Designing a minibinder against a COQ10 START domain protein

A phenylalanine, with its flat, nonpolar ring, sits between a lysine and an isoleucine on one helix of the target, a coenzyme Q-binding protein COQ10 START domain-containing protein from Anaerolineales. The binder is a helical miniprotein of 69 residues. Nothing here was measured in a lab: every structure and outcome is a computer prediction.

Target sequence: MEFRGSVAVAADQTAVWHILTTPSLVSQCTPRLQGWAALETDAQFQLKFTWGRGSSTVIIPLVLIWQTVTPPTYLQWQGQAQMGSTAVPLQGDFHLSTSDTRQTNLTFSAQLNPPNKFIGHMIQNTAPRLIEHFFNCFKKTVEAV

Starting binder: RRERRREFEEFLREFLRRFRGDSSASARMLREVYRFAIEMAEKNDSFVEDNEDDIKKMMRSLEEDLEKE

Co-folded model of the target and the binder:
Amino acid sequence: MEFRGSVAVAADQTAVWHILTTPSLVSQCTPRLQGWAALETDAQFQLKFTWGRGSSTVIIPLVLIWQTVTPPTYLQWQGQAQMGSTAVPLQGDFHLSTSDTRQTNLTFSAQLNPPNKFIGHMIQNTAPRLIEHFFNCFKKTVEAV
Amino acid sequence: RRERRREFEEFLREFLRRFRGDSSASARMLREVYRFAIEMAEKNDSFVEDNEDDIKKMMRSLEEDLEKE
């Protein structure tokens, strides 16, 4: 299953790239993120997301790896979320391009391979809102600098 | 469709009764799978037909995890 999005940010490409690639800044716009840590390298991260409500809330661990980093234009990542004993592989990228009006266009794509339709339904019911929240927050954050 | 949904919901309810009061991570995931499955069955007439086998398989896998805990 695949997700795509884009946002125009009224900032130069270097400013957008800096925040996008600074985990302590970009994580502030990541919804349901309980915690994160850098692992063995500055390009490998352990994330913990919450899912559910109240006393039924579960923690979903995700390992994320920055695969290809081409400053200030392109970031490719891959990762794996762990839902109980079930792994959900994911991968994606961010592209930055500059327009003539001092805007930076941030384009996002992600591909997930849920092992069954039910997990696919859970992701489809959650991911679009999380992505929208992220981009709205990210745009505001960069533009306020 | 109503009858199949009702039978599916009863299966889920009986399955979860065995783990009532369990606070482990696997038991919490089972309850969230149940809650989501019920919501989707209420919203989508074909959901049970399309997903019943996958849901049952996921719940059995989580049950196996609980037995190891």

Each round edits the current lead, the best binder so far. At first that is the starting design, which has no reliable predicted placement on the target.

How does F36I, which trades an aromatic ring for a branched chain in the binder's second helix, alter the interaction? Phe36 has no contacts that can be assigned yet. The predicted interaction is diminished, and the edit is dropped. The variant also lacks a dependable position, so contacts cannot explain the decline.

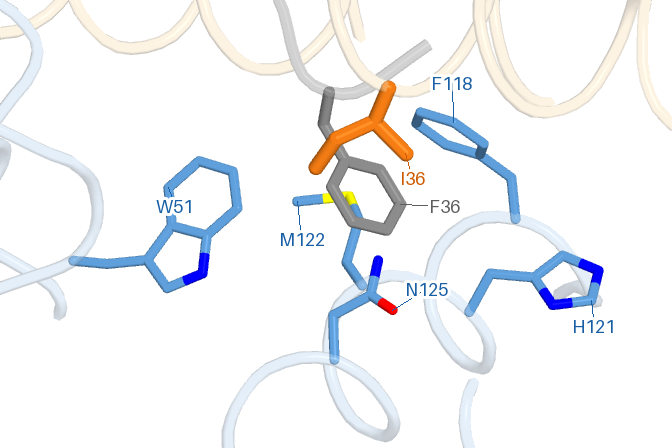
F36I near target Trp51, Phe118, His121, Met122 and Asn125, with the old side chain gray, the new one orange and target residues blue. Dashes in these pictures mark polar contacts in a single prediction; the discussion ignores those that don't recur across predictions.

What binding outcome is expected from A37Y+M40L+F47Y+S61A? Binder Ala37 and Met40 lie in the second helix and Phe47 and Ser61 in the third, all without known partners. Binding is predicted to be impaired relative to the current lead, which stays. The placement is still uncertain, and no one edit can be blamed.

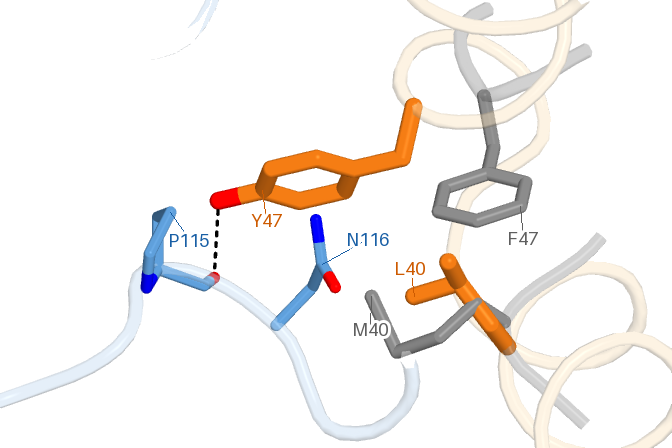
F47Y and M40L near target Pro115 and Asn116, with the old binder laid onto the new pose.

What is the likely effect of F47L alone, which removes the ring of binder Phe47 while its contacts are still unknown? A loss in binding is predicted, so Phe47 stays. Leucine is similarly hydrophobic but offers no flat face, though without a trustworthy complex the cause remains open.

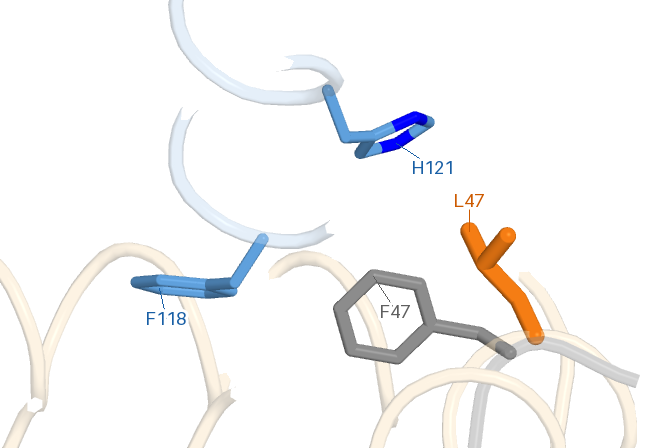
F47L near target Phe118 and His121.

Would V33D+A37I+I55A+D65E be expected to raise or lower predicted binding? Binder Val33 and Ala37 are in the second helix and Ile55 and Asp65 in the third, again without assignable contacts. The set is predicted to lower it, and the starting design remains the current lead. Charging one hydrophobic position and shrinking another might unsettle the helices, but there is no reliable structure to check.

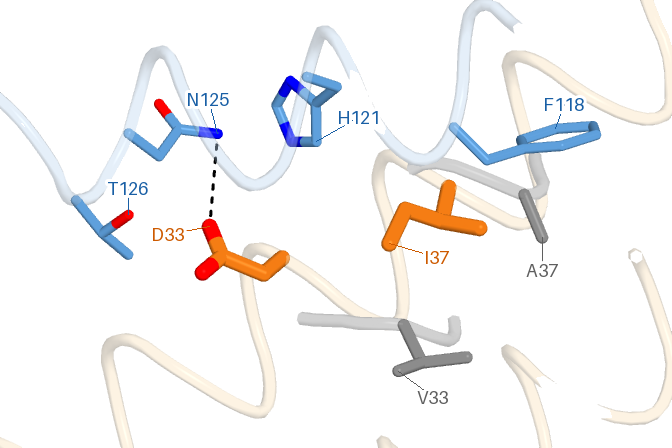
V33D and A37I near target Phe118, His121, Asn125 and Thr126, with the old binder laid onto the new pose.

How does F36Y, which adds a hydroxyl to the ring of the still unplaced binder Phe36, alter the interaction? The predicted interaction is enhanced, and this variant becomes the current lead. The binder now has a credible position, with Tyr36 resting against Phe118, His121 and Met122 of the target helix and hydrogen bonding to both the side chain and backbone of His121. Tyrosine probably suits this partly polar patch because it combines a ring with a bonding group that phenylalanine and isoleucine lack.

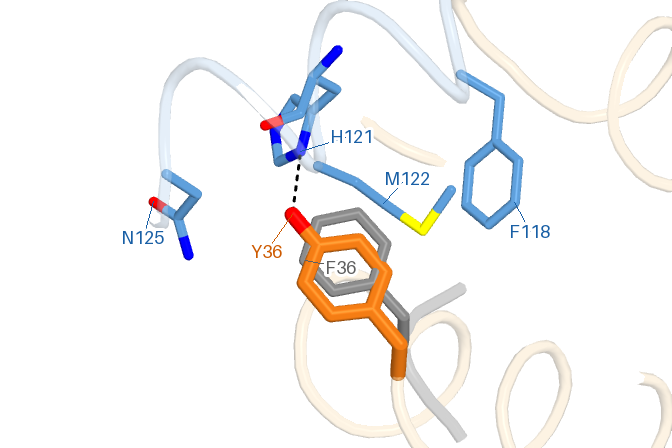
F36Y near target Phe118, His121, Met122 and Asn125.

What outcome is expected from Y36N, given that binder Tyr36 lies against target Phe118, His121 and Met122 and bonds to His121? Modelled binding is greatly impaired relative to the current lead, so Tyr36 stays. The binder no longer settles in a dependable position. Asparagine can form hydrogen bonds but is short and has no ring, which suggests that this position needs reach and aromatic surface as well as polarity.

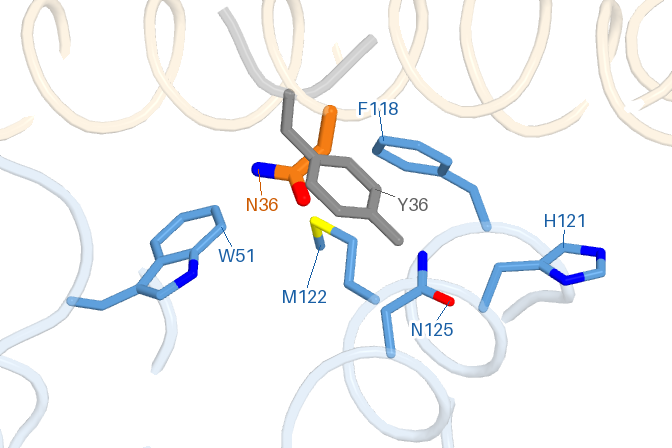
Y36N near target Trp51, Phe118, His121, Met122 and Asn125.

What is the likely effect of E32G+S61K? In the binder's second helix, Glu32 hydrogen bonds to target Trp51 and Ser56 and leans on Trp51 and Gly52. In the third, Ser61 bonds to target Ser85. A gain in binding is predicted, and both edits carry forward. Gly32 only grazes target Trp51 and Val58, while Lys61 lies against Ser85. Elsewhere, binder Arg35 bonds to target Ser56, binder Met58 meets Met83, and binder Asp65 bonds to the backbone of Ser85. Removing the glutamate may let the helices seat better, although neither edit is tested alone.

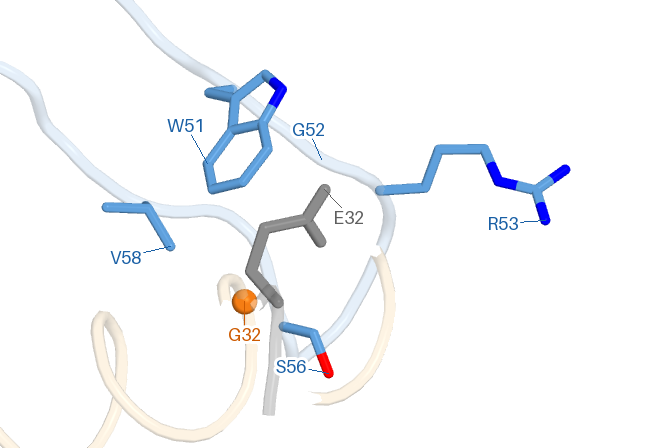
E32G near target Trp51, Gly52, Arg53, Ser56 and Val58.

Would M58E be expected to raise or lower predicted binding? Binder Met58, in the third helix, is nestled against the hydrophobic target residues Met83, Phe118 and Ile119. The edit is predicted to raise it, and Glu58 joins the current lead. The glutamate hydrogen bonds to target Thr86 and Asn116 and lies against Thr86 and Ile119, while binder Lys61 loses touch with Ser85. This spot appears to be the rim of the hydrophobic patch, where glutamate's carbon stem can cover nonpolar surface while its tip reaches polar partners.

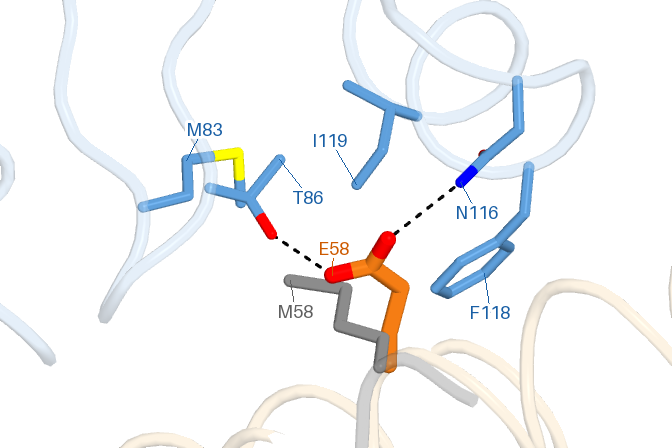
M58E near target Met83, Thr86, Asn116, Phe118 and Ile119.

How does F8V alter the interaction, given that Phe8, in the binder's first helix, has no lasting contact with the target? The predicted interaction is diminished, and Phe8 is retained. Val8 does not reach the target either, so contacts offer no explanation. The larger ring may help support the binder's own fold.

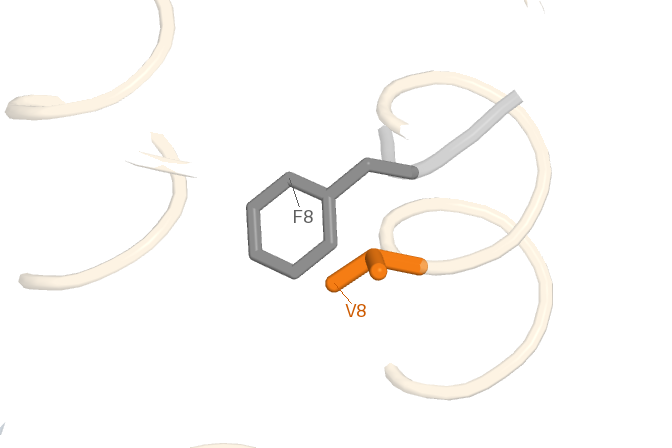
F8V, with no target residue close enough to be drawn.

What outcome is expected from M29L+V33L+N51H? In the binder's second helix, Met29 touches target Val58 and Met83, and Val33 touches Phe118. In the third, Asn51 lies against Phe118 and bonds to its backbone. Binding is predicted to improve relative to the current lead, and all three edits are kept. Leu29 holds the same partners, while Leu33 spans target Trp51, Met83, Phe118 and Met122. Binder His51 gives up the backbone bond and lies along Lys117, Phe118 and His121. Fuller coverage of the hydrophobic patch and neighboring helix is a plausible reason, but the credit belongs to the set.

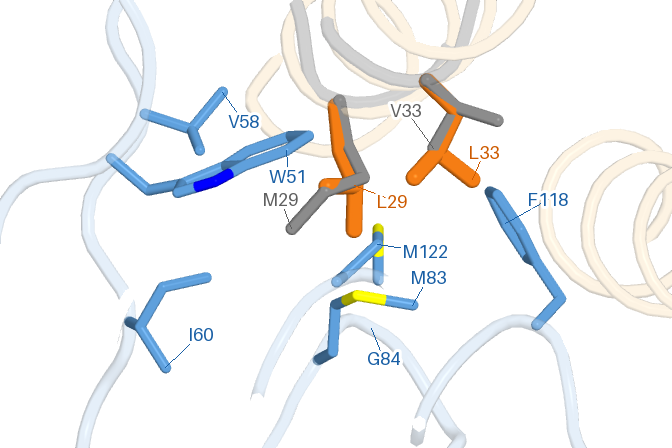
M29L and V33L near target Trp51, Val58, Met83, Phe118 and Met122.

What is the likely effect of F47L+E58I? Binder Phe47 rests against target Phe118 and His121, while Glu58 bonds to Thr86 and Asn116 and touches Ile119. A large loss in binding is predicted, and neither edit is kept. The binder's placement becomes unreliable. Isoleucine cannot make glutamate's hydrogen bonds, and leucine lacks a ring to set against the target's rings. F47L is also unfavorable alone in the starting design, but either edit could contribute here.

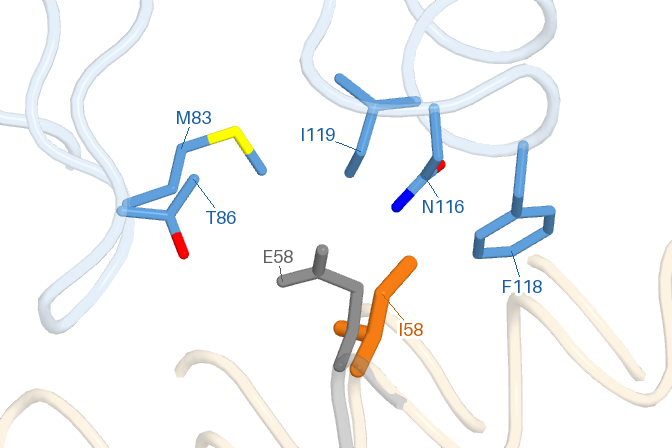
E58I near target Met83, Thr86, Asn116, Phe118 and Ile119.

Would L16I+M40Q+D65L+E67A be expected to raise or lower predicted binding? Binder Met40 lies against target His121, and Asp65 only brushes Ser85. Leu16 in the first helix and Glu67 in the third have no lasting target contacts. The set is predicted to raise it, and all four edits enter the current lead. Gln40 stays against His121 and adds a hydrogen bond to target Asn125, as does binder Tyr36. Leu65 settles onto the target loop at Gly84 and Ser85, while Ile16 and Ala67 remain out of contact. The benefit may come from securing both ends of the interface, though no edit is isolated.

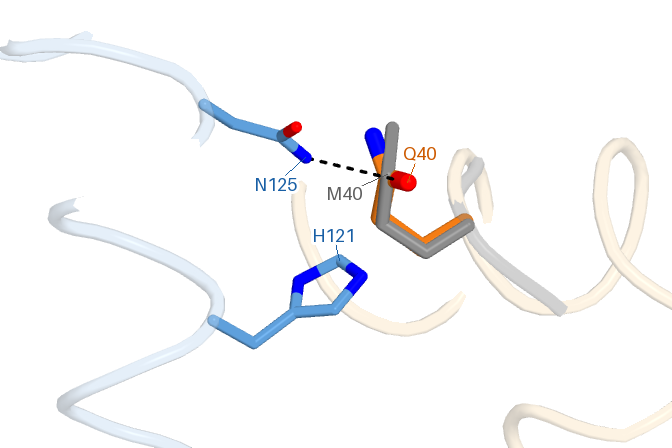
M40Q near target His121 and Asn125.

How does R35E, a charge reversal in the binder's second helix, alter the interaction? Arg35 by now only skims target Arg53 and Ser56. The predicted interaction is essentially unaltered, and the current lead stays. Glu35 hydrogen bonds to Ser56, but binder Gln40 loses its bond to Asn125. These changes may cancel, or this peripheral position may simply matter little.

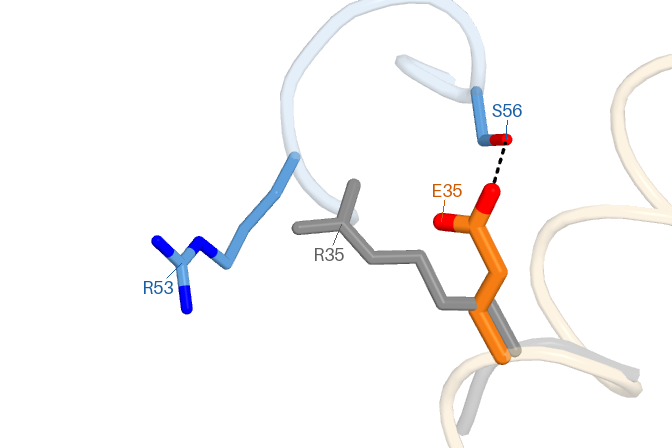
R35E near target Arg53 and Ser56.

What outcome is expected from R1S+D45P? Binder Arg1 is at the chain's start and Asp45 is in a loop, neither in steady contact with the target. Computed binding is comparable to that of the current lead, so the edits are not adopted. The new residues also stay clear of the target, which may explain the tolerance, although binder Leu33 slips away from target Met83.

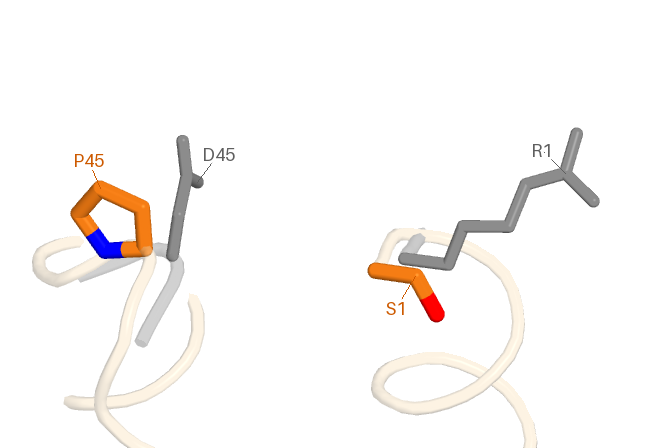
R1S and D45P, with no target residue close enough to be drawn.

What is the likely effect of L29W+F47H+D54E+I55V? Binder Leu29 touches target Val58 and Met83, and Phe47 touches Phe118 and His121. In the third helix, Asp54 lies against Asn116 and Phe118 and bonds to the backbone of Lys117, while Ile55 also meets Phe118. A large loss in binding is expected, and the set is discarded. No dependable complex emerges. Tryptophan may crowd position 29, and the other edits all reshape the surface around target Phe118, but their effects cannot be separated.

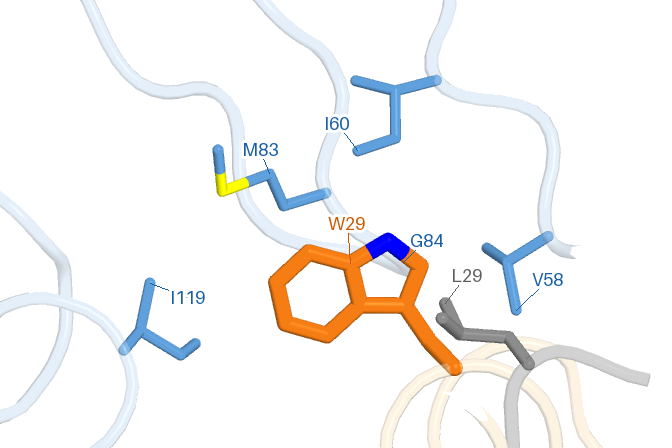
L29W near target Val58, Ile60, Met83, Gly84 and Ile119.

Would L29R+F47Y+D50L+E58M be expected to raise or lower predicted binding? Binder Leu29 covers target Val58 and Met83, and Phe47 meets Phe118 and His121. Asp50, in the third helix, grazes Lys117, while Glu58 bonds to Thr86 and Asn116. The set is predicted to lower it sharply, and the current lead stands. The placement again becomes uncertain. Arginine brings charge to a hydrophobic spot and methionine forfeits glutamate's bonds. An earlier lead docks with Met58, however, so that reversion probably is not the whole explanation.

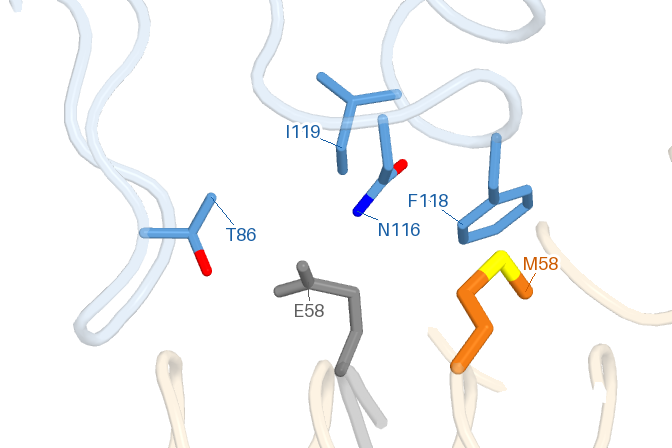
E58M near target Thr86, Asn116, Phe118 and Ile119, with the variant laid onto the earlier design's pose.

The best design overall carries L16I+M29L+E32G+V33L+F36Y+M40Q+N51H+M58E+S61K+D65L+E67A. It has a confidently modelled interface and is predicted to bind far better than the start.

Final binder: RRERRREFEEFLREFIRRFRGDSSASARLLRGLYRYAIEQAEKNDSFVEDHEDDIKKEMRKLEELLAKE

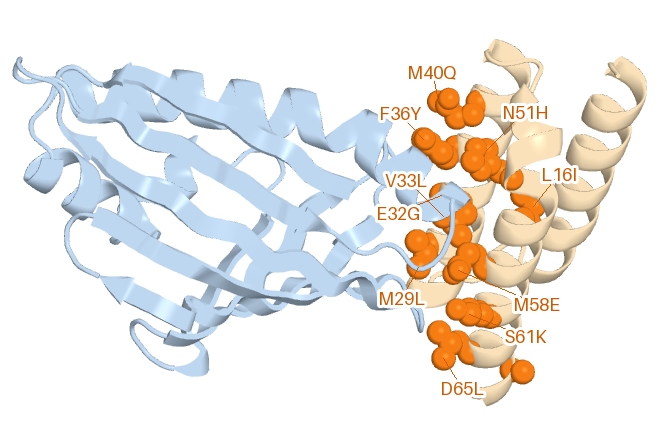
The whole final complex, with the target pale blue, the binder pale orange and side chains that differ from the start shown as orange spheres.

For this target, the predictions favor a binder that surrounds Phe118 and covers the adjoining hydrophobic surface of Trp51, Val58, Met83 and Met122. The binder does this with leucines at 29 and 33, isoleucine at 55 and rings at 36, 47 and 51. The clearest preferences, each tested alone, are tyrosine at 36, whose ring and hydroxyl engage the target helix around His121, and glutamate at 58, which bonds to target Thr86 and Asn116.

Around that center, the modelled interface is largely polar. Binder Gln40 bonds to target Asn125, Lys61 to Thr86, Asp54 to the backbone of Lys117, and Arg28 to the backbone of Thr57. Binder Leu65 covers the Gly84 and Ser85 loop, and Gly32 leaves room beside target Trp51. These features are not tested individually, so the evidence for them is weaker.

The predictions argue against ringless residues at binder position 36, replacing Phe47, and shrinking Phe8 even though it lies away from the target. Less certainly, they disfavor bulky or charged residues at 29 and nonpolar ones at 58. The edits tried at 1, 35 and 45 make little predicted difference.